The target is a GAF domain-containing protein from Ammoniphilus, and the sequence shown may be just one domain of it. The site lies mainly on its β-strands, with a neighbouring helix and loops at the edges.

Target sequence: MSMAADIVTLELIAAVHQVTEVDQTTYDHLVHRLQNQVAHFDWVGIYLLDSLNEYDLKASSGDQMPESIARKAILQVPITSSCEEVLGRITVTSKTAIAFDESDYTSLEALAYEIGKKVEQSLKNHQ

The binder is a nanobody, numbered sequentially along its chain rather than by an antibody scheme.

Starting sequence: QVQLVESGGGSVQAGGSLRLSCAASGSLLLFAAVAWFRQAPGKGREGVAVIAIEKEYADAVKGRFTISQDNAKNTLYLQMNSLKPEDTAMYYCAALDYRQIGGDGLDPTNYDYWGQGTQVTVSS

Predicted starting complex, target first:
């Protein structure tokens, strides 16, 4: 269904809520579910910022990192703290040039927001 | 409210080097892409280099130009080496908001924010 992103991300938000910290198993689950269940999501990656403010790929749905953005659709949403500081991002690509709509963006933004809350909490606990 | 201000342009002999800077009024990490474009007299704007998922360069500048950013200073750079007369153009810094819905990172019509430009002139 064309609205699959909405449904998939609601289920993934529920999964994120059930964990105290988003561990590697959870990150892997998120990217694989998004890629497998949303037909036009051909590659999904989740990045977190490291201590040098560089993006570090935490999980991806496949072994093929995009080499060029020509002729591909790309959708990116920031993972942010409660203070709107960037903690990471979710990146999705599609082989279909006009693939993403506003619903895809708002669905991923909602998921990224919930991940951000857990990442922020984990950073506080790690101190 | 994003402000982008380029600097570092000037005149240089062929084979020379210049480093362009683009100071942003906010965090570069909030953009889906940051890029350099250029426009020669009588021509359209063309993409030079972009930082998005990865760094990407126009074929004409690969191996000679390097895009980079300093996130602590919110500054985007373009290091231009081995300059040629055909590199003469007004150079623009551009940024695409964090809400990206498809597109070519070297296509100027995809960008939301633009600087005023800095002139680069390469003489024979």

All structures and binding outcomes here are computed, not measured. Each mutant is built on, and compared with, the best design so far, called the reference. Edits always refer to the binder.

## Mutant 1: Q100M

Gln100, in CDR3, only grazes the target's Ile74 and Leu75. With methionine, predicted binding is about the same, so the reference stays. Met100 rests against Ile74, a reasonable hydrophobic pairing that apparently adds little.

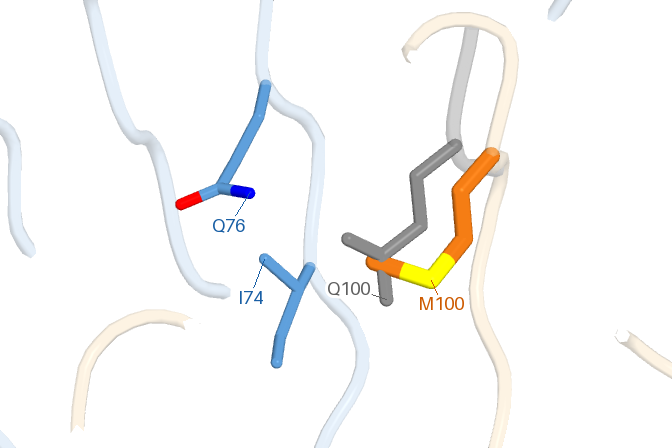
Q100M beside the target's Ile74 and Gln76, with the old side chain gray, the new one orange and target residues blue. In every panel, a dashed line is a polar contact in that particular model; some don't hold up in repeat predictions, and the text doesn't count them.

## Mutant 2: A52V

Ala52, in CDR2, has slight contact with the target's Arg89. The mutant is predicted to bind better and becomes the reference. The backbones of Val52 and the binder's Phe31 now hydrogen-bond to Arg89. Valine's branched side chain may help indirectly, by settling the loops against that arginine.

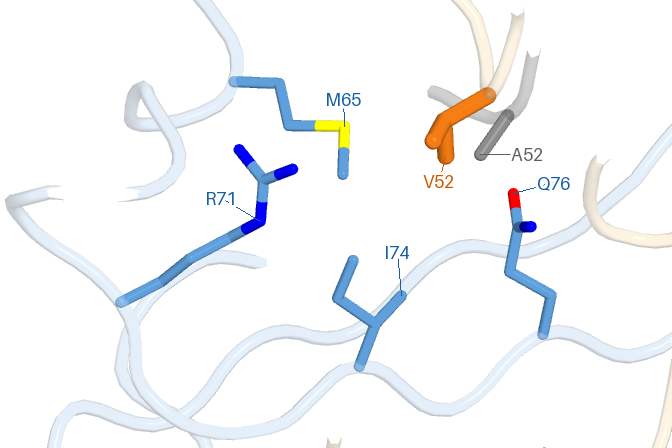
A52V with the target's Met65, Arg71, Ile74 and Gln76.

## Mutant 3: R99Y

In CDR3, Arg99 forms a salt bridge with Glu102 and leans on Tyr105, both on a target helix. Tyrosine here is predicted to bind more weakly and is dropped. It still meets Tyr105, but an uncharged ring cannot keep the salt bridge. The binder's Tyr98 also loses the target's Arg89, and both losses probably matter.

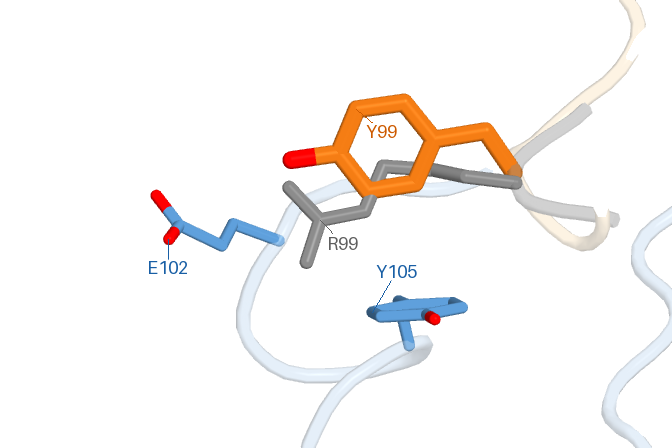
R99Y with the target's Glu102 and Tyr105.

## Mutant 4: Q100E

This edit puts a negative charge on the binder's Gln100, which skims the target's Ile74 and Leu75. Predicted binding hardly moves, and the reference stands. Glu100 touches the target's Ala73, Ile98 and Phe100 and hydrogen-bonds to the backbone of its Ala99 and Phe100. The cost of stripping water from a carboxylate may cancel those gains.

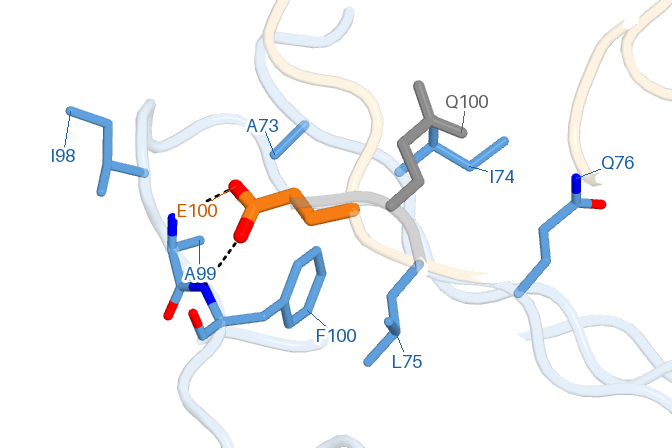
Q100E with the target's Ala73 to Gln76 and Ile98 to Phe100.

## Mutant 5: L29S

Leu29, in CDR1, nestles among the target's Leu49, Tyr55 and Val86. The serine mutant is predicted to bind worse and is set aside. Ser29 holds only Tyr55, through contact and a backbone hydrogen bond. A small polar residue likely covers this hydrophobic patch poorly.

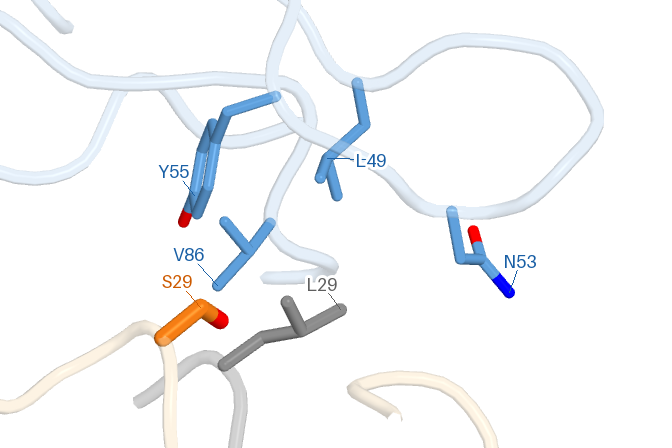
L29S with the target's Leu49, Asn53, Tyr55 and Val86.

## Mutant 6: A32G

Ala32, in CDR1, hydrogen-bonds through its backbone to the target's Gln76. Removing its methyl group makes no clear difference to predicted binding, so alanine stays. Gly32 keeps the bond, which needs no side chain. The binder's Phe31 and Val52 lose their bonds to the target's Arg89 without evident penalty, so those bonds may not explain the earlier gain from valine.

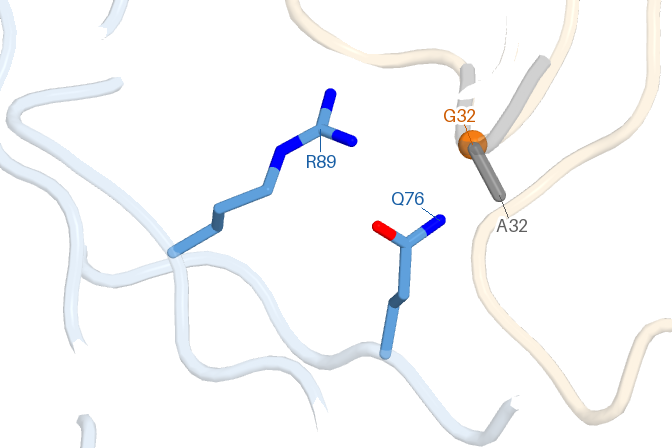
A32G with the target's Gln76 and Arg89.

## Mutant 7: I53F, Y98W and R99V

Ile53, in CDR2, contacts the target's Tyr47, Tyr55 and Arg89. Tyr98 lies along the target's Gln76 to Pro78 and Arg89, hydrogen-bonding to Tyr55 and Arg89, while Arg99 engages the target's Glu102 and Tyr105. Together the edits are predicted to bind worse, and none is kept.

Phe53 retains Tyr47 and Arg89 and adds the target's Met65 and Thr91. Trp98 moves to the target's Leu75 and Tyr105, and Val99 makes only faint contact. The vacated tyrosine site and lost Glu102 salt bridge are plausible causes, but the edits cannot be judged separately.

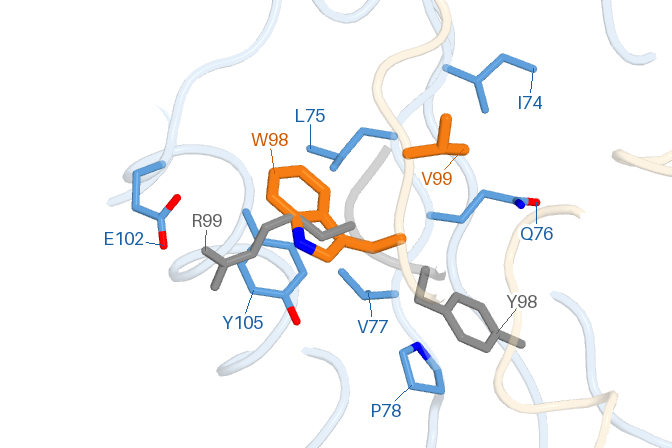
Y98W and R99V with the target's Ile74 to Pro78, Glu102 and Tyr105.

## Mutant 8: A32Q

Ala32 holds the target's Gln76 through its backbone alone. With glutamine, the design is predicted to bind far more tightly and takes over as the reference. Gln32 keeps that bond, lies against Gln76 and adds a side-chain hydrogen bond to it. An amide can both donate and accept hydrogen bonds, so pairing glutamines is a likely source of the gain.

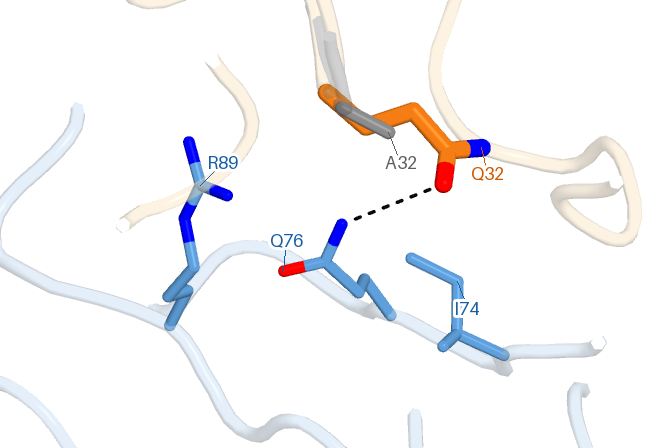
A32Q with the target's Ile74, Gln76 and Arg89.

## Mutant 9: Y98F, R99G and Q100F

In the current reference, Tyr98 covers the target's Gln76 to Pro78 and hydrogen-bonds to Arg89. Arg99 now only brushes the target's Tyr105 and Glu109, and Gln100 has no stable partner. The mutant is predicted to bind better, and all three edits go forward.

The nanobody settles into a different position. Phe98 occupies the same patch without the hydroxyl, while the binder's Phe100 meets the target's Leu75, Phe100, Asp101 and Tyr105. The binder's Gly99, Ile101 and Gly103 pair backbone to backbone with the target's Gln76, Ile74 and Lys72, respectively, much like an added β-strand. Glycine may permit this close approach while the new ring anchors it, though no single edit can be credited.

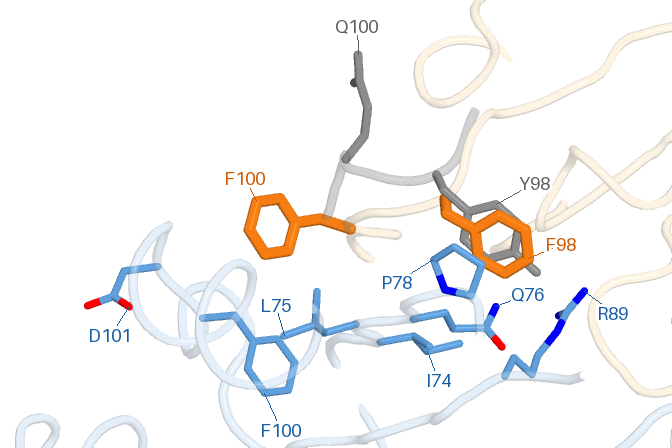
Y98F and Q100F with the target's Ile74 to Gln76, Pro78, Arg89, Phe100 and Asp101.

## Mutant 10: I53A

Ile53 sits against the target's Tyr47, Tyr55 and Arg89. Trimming it to alanine leaves predicted binding essentially level, and isoleucine is retained. Ala53 reaches only Tyr47. The lost contacts may be minor, or offset by new backbone bonds from the binder's Gln32 and Val52 to the target's Gln76.

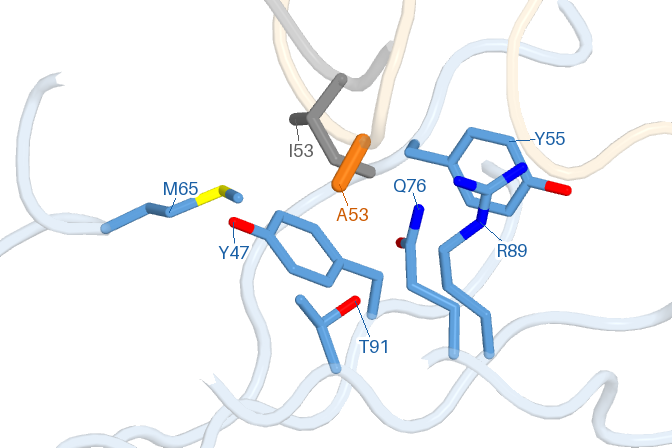
I53A with the target's Tyr47, Tyr55, Met65, Gln76, Arg89 and Thr91.

## Mutant 11: L29W

Leu29 now touches the target's Leu49 and Asn53. Tryptophan is predicted to bind more weakly, so leucine remains. Trp29 keeps both neighbours and adds a backbone bond to the target's Tyr55. Farther away, the binder's Glu56 loses its salt bridge to the target's Arg71, and Gly103 unpairs from Lys72. The bulky ring may nudge the whole nanobody out of place.

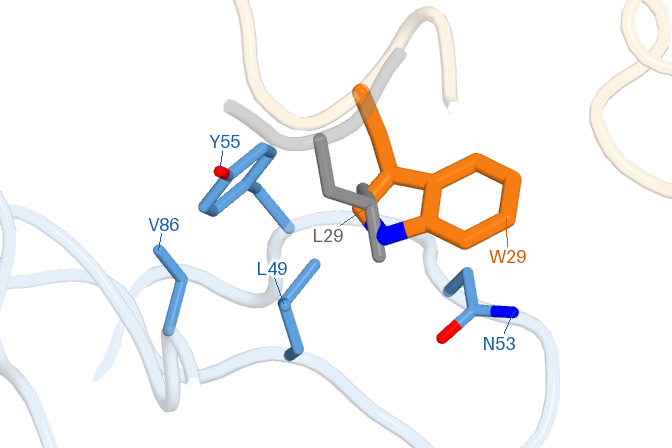
L29W with the target's Leu49, Asn53, Tyr55 and Val86.

## Mutant 12: G99L, F100L and G103Y

Gly99 and Gly103 pair with the target's backbone at Gln76 and Lys72, while the binder's Phe100 lies against Leu75, Phe100, Asp101 and Tyr105 of the target. This combination is predicted to bind far worse and is discarded. The nanobody moves, and all three new residues make only glancing contact. Larger side chains may obstruct the backbone pairing, and leucine may fill the ring's place poorly, but their shares cannot be separated.

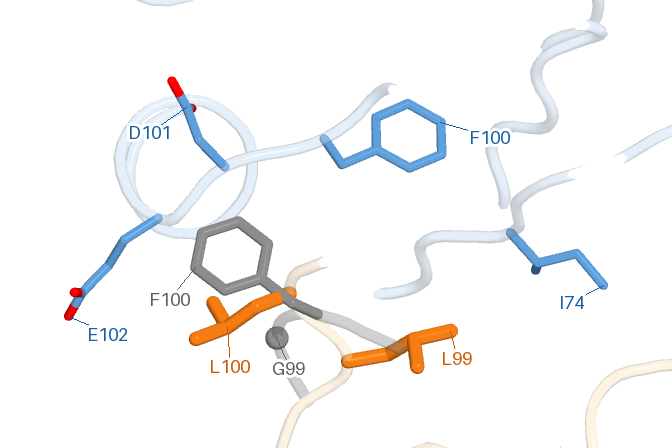
F100L and G99L with the target's Ile74 and Phe100 to Glu102, the old binder overlaid on the new pose.

## Mutant 13: L29S

Serine is tried again, now with Leu29 resting on the target's Leu49 and Asn53. This time the design is predicted to bind far more weakly, and the reference holds. Ser29 still touches Leu49 and forms hydrogen bonds with the target's Asn53 and Tyr55, but the binder's Gln32 and Val52 lose their bonds to Arg89. Taken with the tryptophan result, this suggests that a medium-sized hydrophobic side chain seats this end of the interface best.

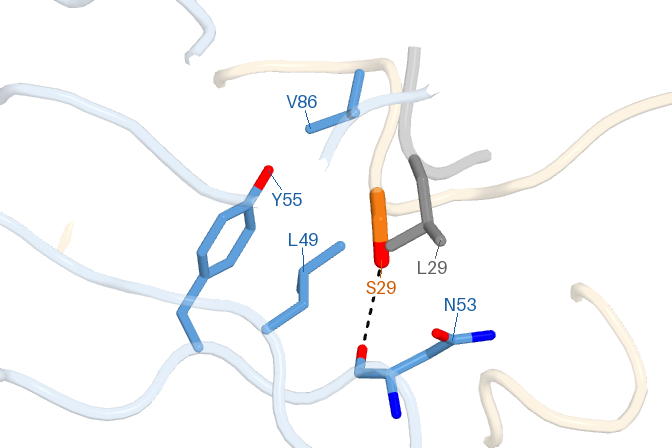
L29S on the later reference, with the target's Leu49, Asn53, Tyr55 and Val86.

## Mutant 14: Q32T

Gln32 lies against the target's Gln76 and hydrogen-bonds to it, while its backbone bonds to Arg89. The threonine mutant is predicted to bind much worse and is not kept. Thr32 has only a backbone bond to Gln76, as alanine and glycine did. Although polar, it is probably too short to reproduce glutamine's pairing.

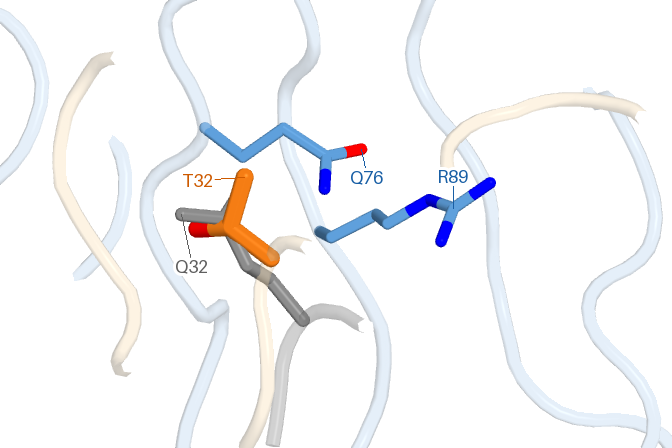
Q32T with the target's Gln76 and Arg89.

## Mutant 15: I101P

Ile101, in CDR3, contacts the target's Ile74 and pairs with its backbone. With proline, the mutant is predicted to bind worse, leaving the reference unchanged. Pro101 finds no lasting contact, and the binder's Gly99 and Gly103 lose their backbone bonds too. Proline lacks an amide hydrogen and constrains the chain, which likely unzips the paired stretch.

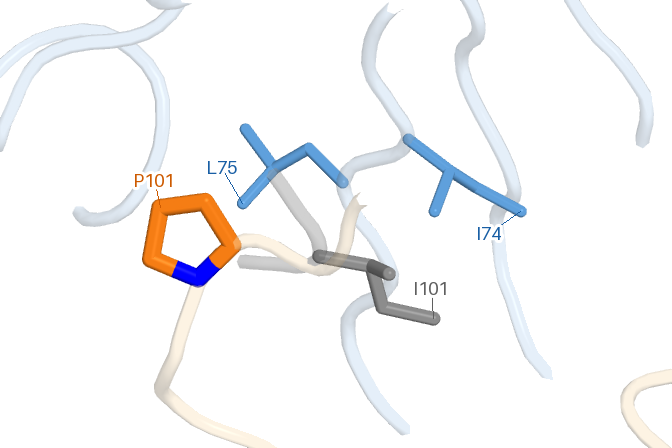
I101P with the target's Ile74 and Leu75, the old binder overlaid on the new pose.

## What this target wants

The best design is mutant 9, carrying A32Q, A52V, Y98F, R99G and Q100F. It is predicted to bind far better than the start, with a confidently modelled interface.

Final sequence: QVQLVESGGGSVQAGGSLRLSCAASGSLLLFQAVAWFRQAPGKGREGVAVIVIEKEYADAVKGRFTISQDNAKNTLYLQMNSLKPEDTAMYYCAALDFGFIGGDGLDPTNYDYWGQGTQVTVSS

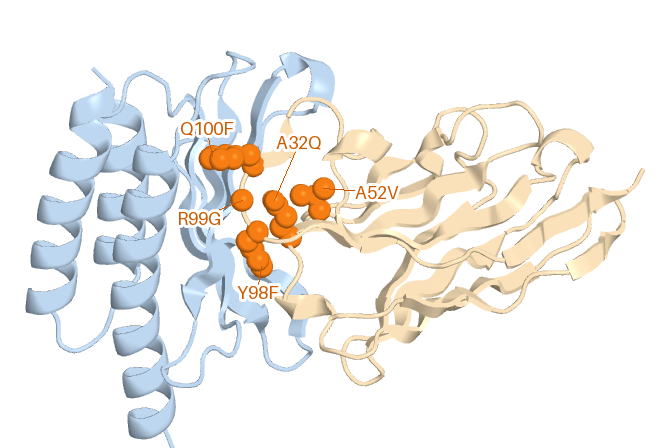
The final complex, with the target pale blue, the binder pale orange and side chains that differ from the start as orange spheres.

The predictions favor a CDR3 that pairs its backbone with the target's strand from Lys72 to Gln76. In the best design, glycines at binder positions 99 and 103 and isoleucine at 101 make that pairing. Phenylalanines at 98 and 100 cover the target's surfaces near Pro78 and Leu75, respectively, though neither was tested alone.

Outside CDR3, they favor glutamine at binder position 32 to meet the target's Gln76, leucine at 29 beside its Leu49, and valine over alanine at 52. Position 53 tolerates a smaller side chain.

They disfavor serine or tryptophan at 29, a short side chain at 32, proline at 101, and enlarging both CDR3 glycines while giving up the ring at 100. Extra hydrogen bonds alone do not ensure better predicted binding if the rest of the interface slips.